# A helical minibinder against a Nocardia antitoxin

The starting design is an 81-residue helical minibinder that lies against the C-terminal half of its target, an antitoxin from Nocardia. Every structure and outcome here is computed, and nothing has been measured.

Target sequence: MAEISIRELRANLARYINDAQDGDEVIILRDGKPAAALVPLEMVEAFDAAEDEMLARTARQRLAENEPTVSMAEVIADLFGDRK

Starting design: SAYRERIVELILAFLVEQGRRNEPVTPASFAIIMSALRGLFPTPRAAYHIRRLERRYAAGRDTPLEQSIALMVLVYKLVRQ

Structure prediction before any mutation:
Amino acid sequence: MAEISIRELRANLARYINDAQDGDEVIILRDGKPAAALVPLEMVEAFDAAEDEMLARTARQRLAENEPTVSMAEVIADLFGDRK
Amino acid sequence: SAYRERIVELILAFLVEQGRRNEPVTPASFAIIMSALRGLFPTPRAAYHIRRLERRYAAGRDTPLEQSIALMVLVYKLVRQ
């Protein structure tokens, strides 16, 4: 994983995007400090999937709780009707 | 905001109802929910997540329970930003 300056990135943007797509990720330095990374889109999708799985556990837990429910008619009434 | 929190909780309560009954979120209900979420969370990040969920819904591969869970997950992601 290469560490590059903003200047290096700006000069070679397409190359570094291609490198990241091919699995050669880069870390972007700002004032010599790690600030961001170019990563494959698949890595972003994997992160999103992991987060979704964690939140799905919270959602399933809520389904198991004994709480009041509502109909879509009630949602519509609050969104578009008299909400005062 | 109190209004946003109230609408979010109503949406979640509806989704819990659909999930417990194993009933699909109809296209009409889905459209209403997505319109509400766009209005409550008018950011590019929210739009990105909403569009991904819309494509998933249109693909038609989710069971009724999975539809409710996926929509609840979307709501949780939007609230956390």
């Amino acid at each position: 994983m290469a560490e590059i300056s903003i200047r290096e990135l700006r000069a070679n943007l397409a190359r570094y995007i291609n490198d990241a797509q091919d699995g050669d990720e880069v870390i972007i330095l700002r004032d010599g400090k790690p600030a961001a990374a170019l990563v494959p889109l698949e890595m972003v999708e994997a992160f999103d999937a992991a987060e979704d799985e964690m939140l799905a556990r919270t959602a399933r837990q809520r389904l198991a709780e004994n709480e009041p429910t509502v109909s879509m008619a009630e949602v519509i009434a609050d969104l578009f009707g008299d909400r005062k | 905001s109190a209004y946003r929190e109230r609408i979010v909780e109503l949406i979640l309560a509806f989704l819990v109802e659909q999930g417990r009954r194993n009933e699909p979120v109809t296209p009409a209900s889905f459209a209403i929910i997505m319109s509400a979420l766009r209005g409550l969370f008018p950011t590019p990040r929210a739009a990105y997540h909403i569009r991904r969920l819309e494509r998933r819904y249109a693909a038609g591969r989710d069971t009724p329970l999975e539809q409710s869970i996926a929509l609840m997950v979307l709501v949780y992601k939007l609230v956390r930003q």

Binder helix 4 rests on the target helix running through Leu55, Ala59 and Leu63. Helix 1 follows the target's loop around Thr69 and reaches Asp78, while helix 2 covers the target's Met72 and Leu79. Each step edits the incumbent, the best design so far. Edited residues always belong to the binder, and the residues they touch belong to the target.

## Along the target's helix and loop

Problem 1. Histidine goes in place of Ser29, which touches target Met72, and methionine in place of Ile69, which lies on Ala56, Ala59, Arg60 and Leu63. Does predicted recognition improve?

Solution. Yes, predicted recognition improves, and this variant becomes the incumbent. Both new residues keep the old partners, while binder Arg45 gains a salt bridge to Glu51 and binder Arg80 reaches Leu55. A closer fit is plausible, but neither edit can be credited alone.

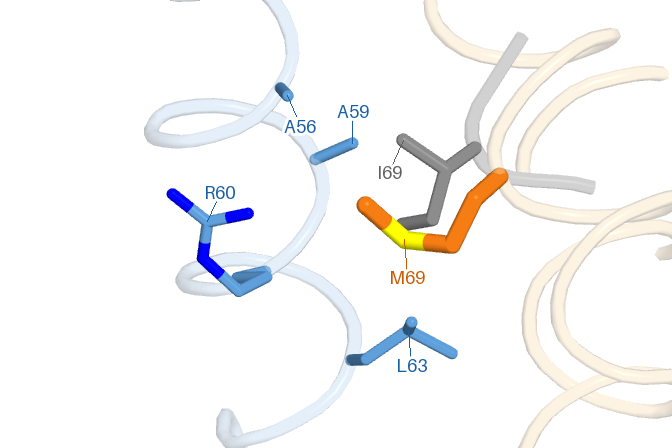
Methionine in place of Ile69 by target Ala56, Ala59, Arg60 and Leu63, with the old side chain gray, the new one orange and target residues blue. Here and below, any dashes link polar atoms that lie close in one sampled model; the text goes by what most predictions agree on, which may be fewer bonds.

Problem 2. Take tryptophan in place of Ala13, which sits on target Thr69 and Val70, and isoleucine in place of His29, on target Met72. Is predicted binding up, down or flat?

Solution. Down, so the incumbent stays. Both keep their partners, but binder Ile32 loses target Met72. The large indole finds nothing new to touch and may crowd the loop.

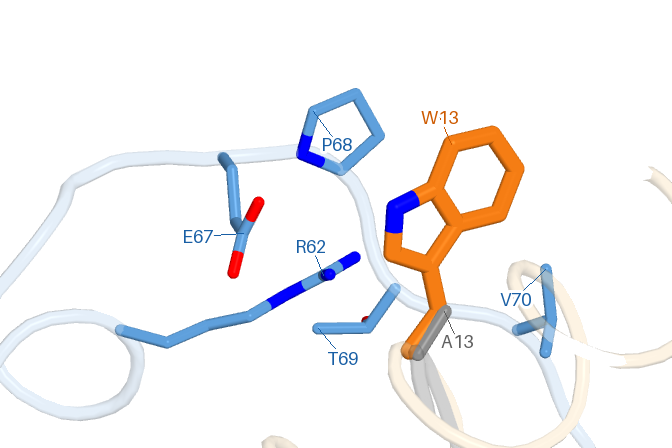
Tryptophan in place of Ala13, near target Thr69 and Val70.

Problem 3. Glutamine goes in place of Met69, on the patch from target Ala56 to Leu63, and arginine in place of Tyr76, on Leu55, Thr58 and Ala59. Would this swap improve our hit?

Solution. No, it is a large predicted setback. Gln69 retains only target Arg60, and Arg76 brings its positive charge close to target Arg62. Lost nonpolar packing and charge repulsion probably both contribute.

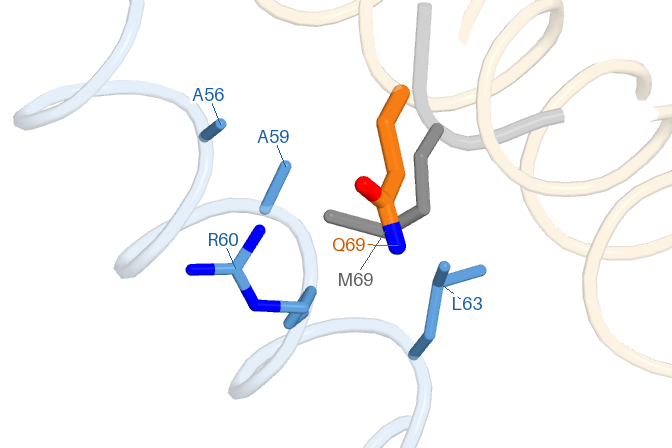
Glutamine in place of Met69, near target Ala56, Ala59, Arg60 and Leu63.

Problem 4. Valine goes in place of Arg6, tryptophan in place of Tyr76 and tyrosine in place of Arg80. Arg6 pairs with target Asp78, Tyr76 covers Leu55, Thr58 and Ala59, and Arg80 pairs with Glu51 and touches Leu55. Does the binder hold on any differently?

Solution. Yes, it is predicted to lose hold. Trp76 keeps the old contacts and adds target Arg62, but Val6 and Tyr80 find no lasting partner. The broken salt bridges are the likelier cost.

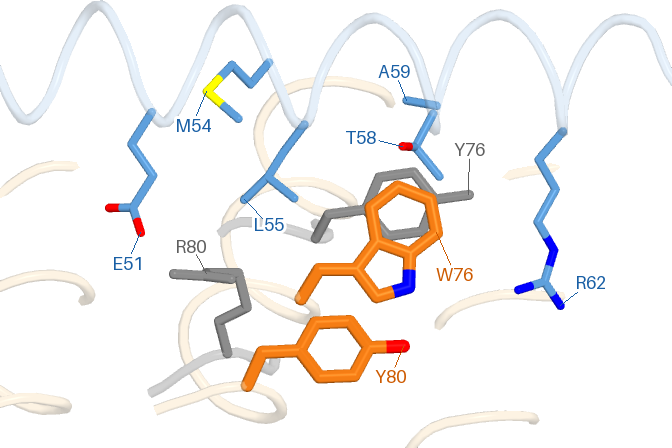
Tryptophan in place of Tyr76 and tyrosine in place of Arg80, near target Glu51, Leu55, Thr58, Ala59 and Arg62.

## Around the target's Arg62 and Leu63

Problem 5. Try glycine in place of Val16, which meets target Arg62, Leu63 and Thr69, and phenylalanine in place of binder Met72, on Ala59 and Arg62. Is this a stronger binder than the incumbent?

Solution. No, it is predicted to be far weaker. Phe72 keeps both partners, but Gly16 only grazes Leu63, and binder Ala13 and Arg20 lose some grip on the loop. Glycine probably leaves a cavity and may also loosen helix 1.

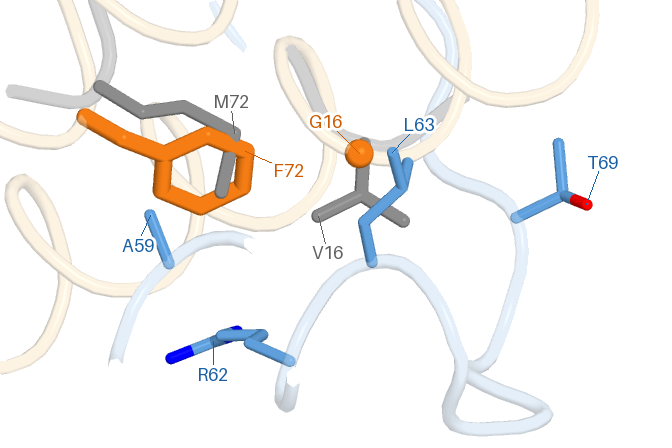
Phenylalanine in place of binder Met72 and glycine in place of Val16, near target Ala59, Arg62, Leu63 and Thr69.

Problem 6. Arginine goes in place of Ile33, which rests on target Met72, and glutamate in place of the binder's own Met72, on Ala59 and Arg62. Does the association become less stable?

Solution. Yes, it is predicted to be far less stable. No reliable bound arrangement emerges, so there are no new contacts to read. Both edits put charges at nonpolar packing sites, where shedding water is likely to be costly.

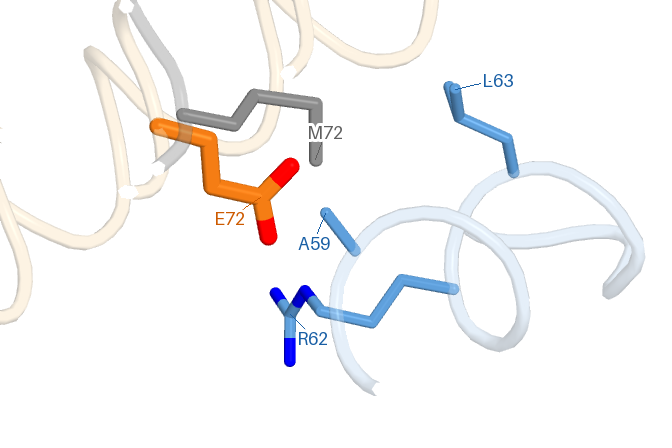
Glutamate in place of binder Met72, near target Ala59, Arg62 and Leu63.

## The loop around Thr69 and its flanks

Problem 7. Valine goes in place of Glu17, which hydrogen-bonds to target Thr69, and tyrosine in place of Arg20, which bonds to the backbone of Leu63, Glu65 and Glu67. Does predicted recognition improve?

Solution. No, predicted recognition worsens. Both new residues touch target Pro68, and Val17 also meets Val70, but the hydrogen bonds vanish and packing thins along helix 1. Arginine can donate to several backbone carbonyls at once, a role tyrosine probably cannot fill.

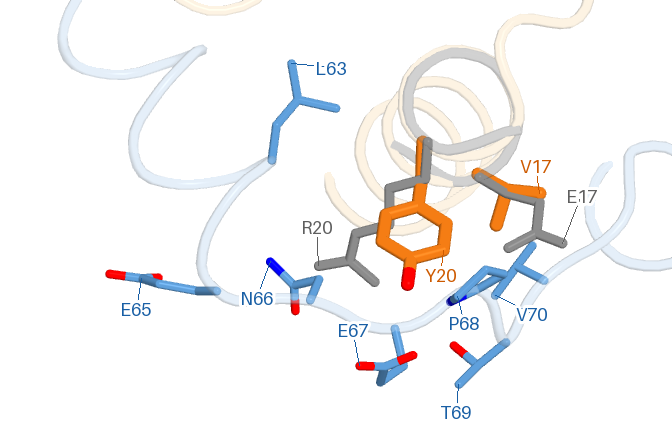
Tyrosine in place of Arg20 and valine in place of Glu17, along the target from Leu63 to Val70.

Problem 8. Take isoleucine in place of Leu10, which lies on target Val70 and Asp78, and arginine in place of Glu17, bonded to Thr69. Is predicted binding up, down or flat?

Solution. Up, and both edits enter the incumbent. Ile10 adds target Val75, as does binder Phe14, and Arg17 lies along Thr69 and Ser71. Extra packing may help, as may removing a negative charge near this acidic part of the target.

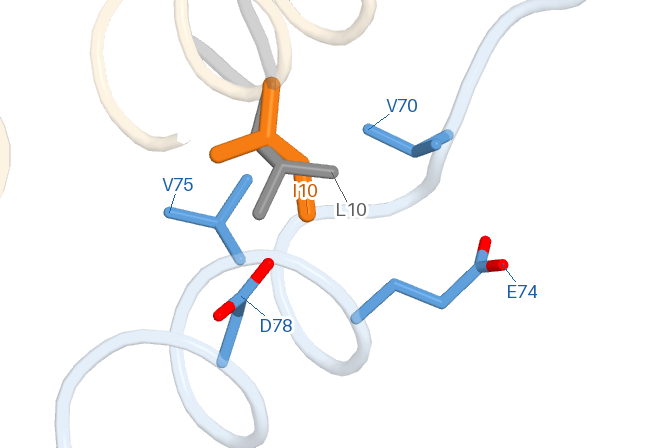
Isoleucine in place of Leu10, near target Val70, Glu74, Val75 and Asp78.

Problem 9. Leucine goes in place of Arg20, and histidine in place of both Tyr48 and Tyr76. Arg20 bonds to the loop's backbone, Tyr48 brushes target Asp48, and Tyr76 covers Leu55, Thr58 and Ala59. Would this swap improve our hit?

Solution. No, it is a predicted setback. Leu20 merely touches target Leu63, His48 has no stable partner, and His76 misses Ala59. The loss again coincides with giving up Arg20's hydrogen bonds, though the histidines may share the blame.

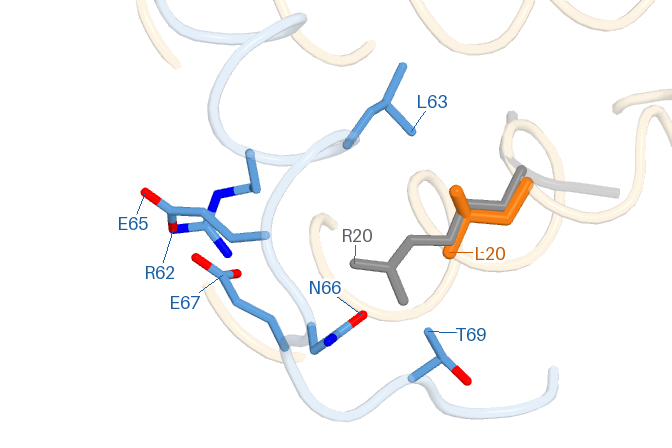
Leucine in place of Arg20, near target Leu63, Glu65 and Glu67.

Problem 10. Try threonine in place of Arg17, which lies along target Thr69 and Ser71, and isoleucine in place of His29, on target Met72. Does the binder hold on any differently?

Solution. Not really; the predicted hold is about the same, and the incumbent stays. Thr17 keeps Thr69 and hydrogen-bonds to the backbone of Val70, so a positive charge seems unnecessary here. Ile29 still touches target Met72, and its apparent harmlessness points to Trp13 as the trouble in step 2.

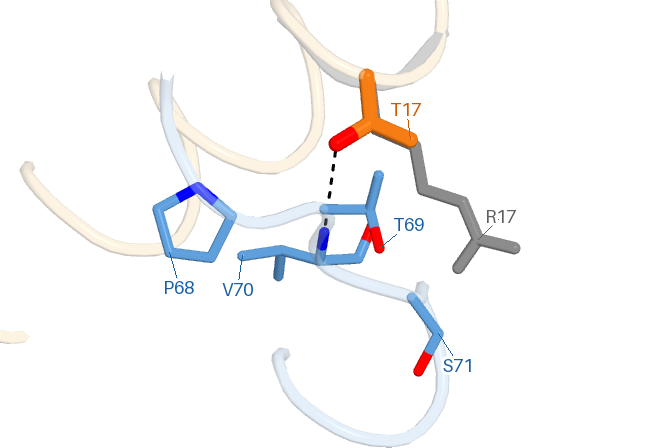
Threonine in place of Arg17, near target Thr69, Val70 and Ser71.

## Around the target's Met72

Problem 11. Glutamate goes in place of Ala28, which has no regular partner, and alanine in place of His29, on target Met72. Is this a stronger binder than the incumbent?

Solution. No, it is predicted to be equivalent and is not kept. Glu28 stays clear of the target, and Ala29 still reaches target Met72, although binder Ile33 loses it. Position 29 appears tolerant of size.

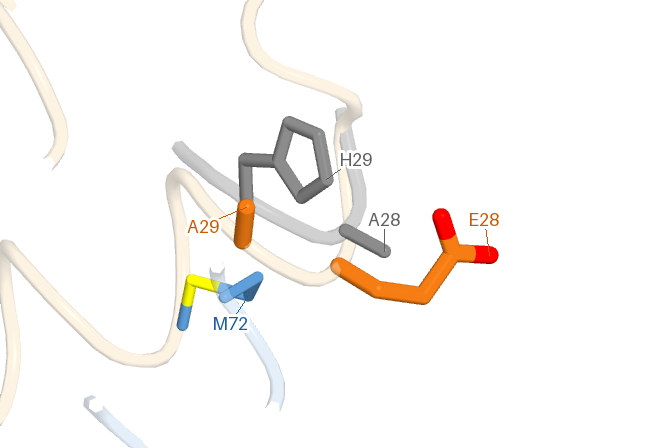
Alanine in place of His29 and glutamate in place of Ala28, with target Met72.

Problem 12. Isoleucine goes in place of Tyr3, which skims target Leu79 and Lys84, and alanine in place of Ile32, on target Met72 and Ile76. Does the association become less stable?

Solution. Yes, predicted stability falls. Neither new residue keeps a lasting contact, and binder Ile10 loses Val70. Since Tyr3 had so little hold, removing Ile32's nonpolar bulk is the likelier cause.

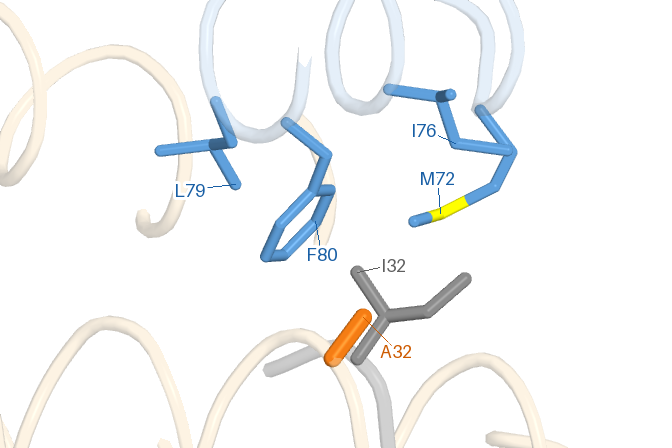
Alanine in place of Ile32, near target Met72, Ile76, Leu79 and Phe80.

## Binder helices 1 and 4

Problem 13. Take valine in place of Leu12, which touches target Arg62, and tyrosine in place of Arg17, along Thr69 and Ser71. Does predicted recognition improve?

Solution. No, predicted recognition worsens. Val12 keeps Arg62, but Tyr17 turns to target Met72, and binder Ala13 loses Thr69 and Val70. The ring may shift helix 1 off the loop.

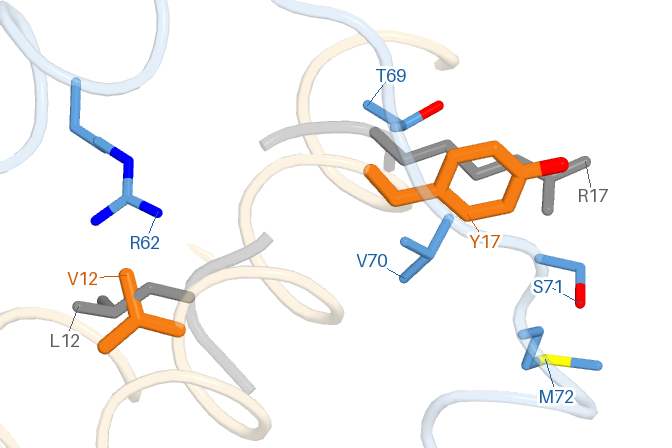
Tyrosine in place of Arg17 and valine in place of Leu12, near target Arg62, Thr69, Ser71 and Met72.

Problem 14. Phenylalanine goes in place of Leu15, isoleucine in place of Met69 and leucine in place of Lys77. Leu15 has no regular partner, Met69 covers target Ala56, Ala59, Arg60 and Leu63, and Lys77 forms salt bridges with Glu51 and Asp52. Is predicted binding up, down or flat?

Solution. Up, and all three edits enter the incumbent. Phe15 stays off the target, Ile69 touches Ala56 and Leu63, and Leu77 lies against Glu51 and Leu55. Binder Tyr48 also hydrogen-bonds to target Asp48, and binder Ile32 trades target Ile76 for Phe80. Nonpolar packing on Leu55 may outweigh the lost salt bridges, though no edit is tested alone.

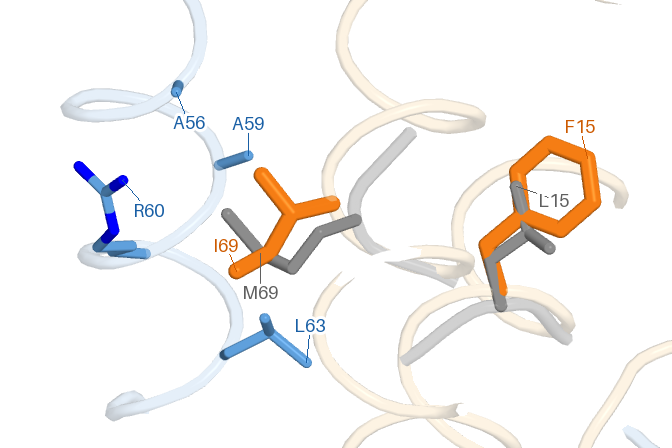
Isoleucine in place of Met69 and phenylalanine in place of Leu15, with target Ala56, Ala59, Arg60 and Leu63.

Problem 15. Tyrosine goes in place of both Ala13 and Ile69, and asparagine in place of Arg17. Ala13 sits on target Thr69 and Val70, Arg17 on Thr69 and Ser71, and Ile69 on Ala56 and Leu63. Would this swap improve our hit?

Solution. No, it is a predicted setback. Tyr13 adds target Pro68, Asn17 meets Thr69 and Val70, and Tyr69 covers Ala59, Arg60 and Leu63. However, binder Val16 loses Arg62 and Leu63, and binder Met72 loses Leu63. The rings may prop the central surfaces apart.

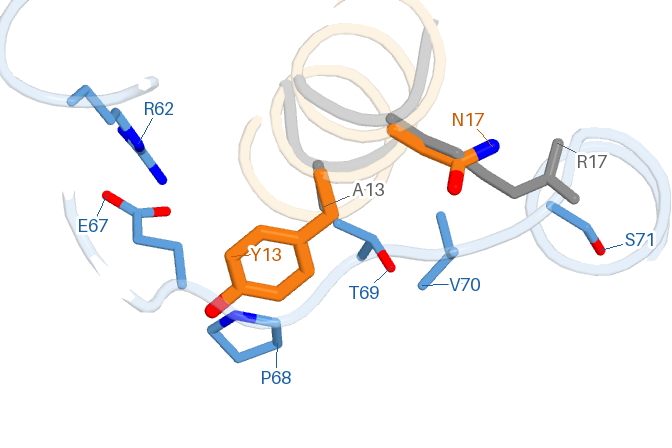
Tyrosine in place of Ala13 and asparagine in place of Arg17, along the target from Glu67 to Ser71.

Problem 16. Alanine goes in place of Arg6, asparagine in place of Tyr48 and glutamate in place of Tyr76. Arg6 holds target Asp78 and the backbone of Asp82, Tyr48 bonds to Asp48, and Tyr76 covers Leu55, Thr58 and Ala59. Does the binder hold on any differently?

Solution. Yes, it is predicted to lose a great deal of hold. Ala6 and Asn48 find no lasting partner. Glu76 keeps Leu55 and forms a salt bridge with target Arg62, which apparently cannot repay the lost ring packing and polar anchors.

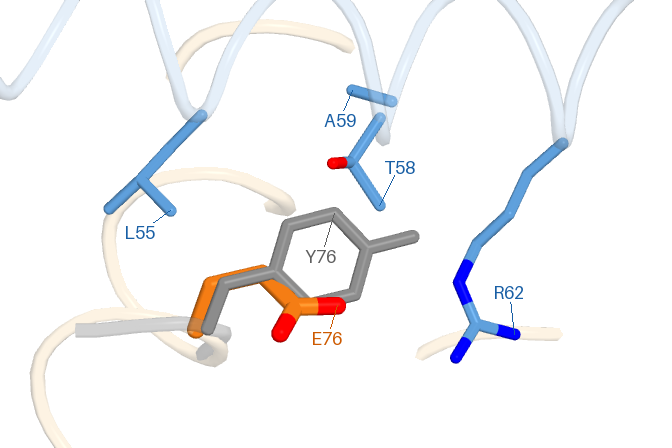
Glutamate in place of Tyr76, near target Leu55, Thr58, Ala59 and Arg62.

## Around the target's Val75 and Asp78

Problem 17. Try methionine in place of Ile10, on target Val70 and Val75, and lysine in place of Phe14, on Ser71, Met72 and Val75. Is this a stronger binder than the incumbent?

Solution. No, it is predicted to be weaker. The pose shifts: Met10 moves to target Leu79, while Lys14 touches Val75 and Leu79 and pairs with Asp78. That salt bridge seems a poor exchange for the original nonpolar fit.

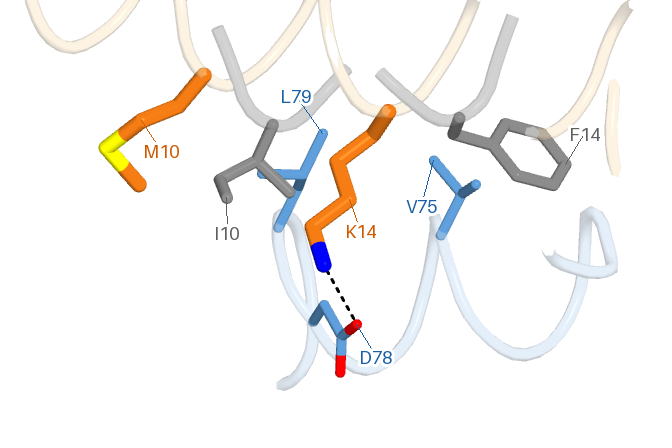
Lysine in place of Phe14 and methionine in place of Ile10, near target Val75, Asp78 and Leu79, with the old binder overlaid on the new pose.

Problem 18. Arginine goes in place of Tyr3, now resting on target Arg83, and leucine in place of Ile10, on Val70 and Val75. Does the association become less stable?

Solution. No, predicted stability is about the same, and the incumbent stays. Leu10 touches Val70 and Asp78. Arg3 approaches the like charge of target Arg83 at no evident cost, perhaps because this edge is exposed to water. Leucine's adequacy suggests that step 8 owes more to replacing Glu17.

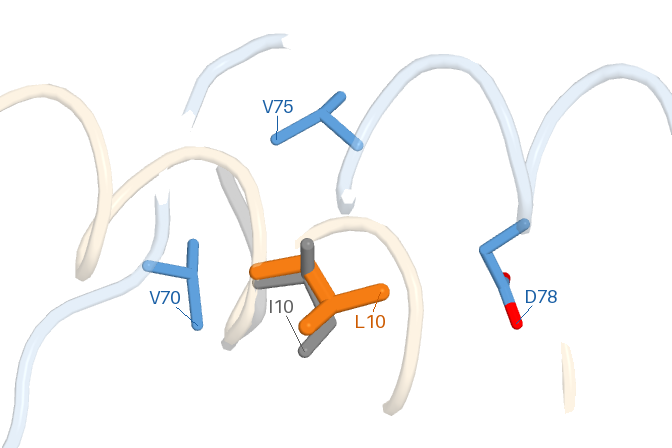
Leucine in place of Ile10, near target Val70, Val75 and Asp78.

Problem 19. Take serine in place of Glu9, which pairs with target Arg62, and phenylalanine in place of Ile11, which grazes Val75. Does predicted recognition improve?

Solution. No, predicted recognition is essentially unaffected, and the incumbent stays. Ser9 loses the salt bridge, while Phe11 packs against Val75 and Leu79. The effects may cancel, or both may be small.

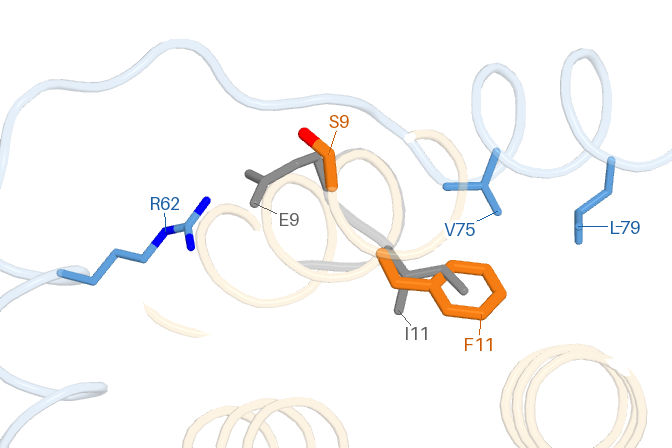
Phenylalanine in place of Ile11 and serine in place of Glu9, near target Arg62, Val75 and Leu79.

## What this target wants

The best design is the incumbent from step 14, predicted to bind far better than the start, with a confidently modelled interface. It carries Ile10, Phe15, Arg17, His29 and Leu77, and position 69 is back to isoleucine.

Final design: SAYRERIVEIILAFFVRQGRRNEPVTPAHFAIIMSALRGLFPTPRAAYHIRRLERRYAAGRDTPLEQSIALMVLVYLLVRQ

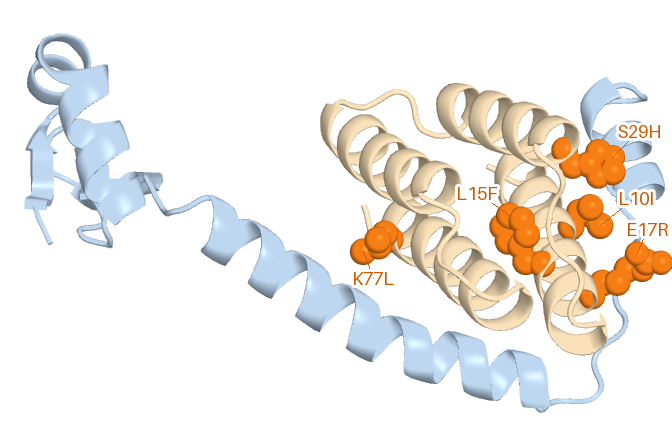
The final complex, with the target pale blue, the binder pale orange and side chains that differ from the start as orange spheres.

Because edits come in groups, preferences at single positions are inferences. The predictions favor nonpolar cover for the target helix from Leu55 to Leu63, supplied by binder Val16, isoleucine or methionine at 69, Met72, Tyr76 and Leu77. They also favor nonpolar packing on the target from Val70 to Phe80, through isoleucine or leucine at binder position 10, Phe14, Ile32 and Ile33.

Around that packing, the predictions favor binder Arg20 on the loop's backbone, Arg6 on target Asp78 and Arg80 on target Glu51, with binder Tyr48 possibly helping at Asp48. Beside target Thr69, the binder does best with a small residue at 13 and arginine or threonine at 17. Binder positions 3, 28 and 29 look permissive.

The predictions disfavor large rings at binder positions 13 and 17, shrinking Val16 or Ile32, and giving up Arg20. They also disfavor polar or charged side chains at the packing positions 14, 33, 69, 72 and 76, even where a new salt bridge forms.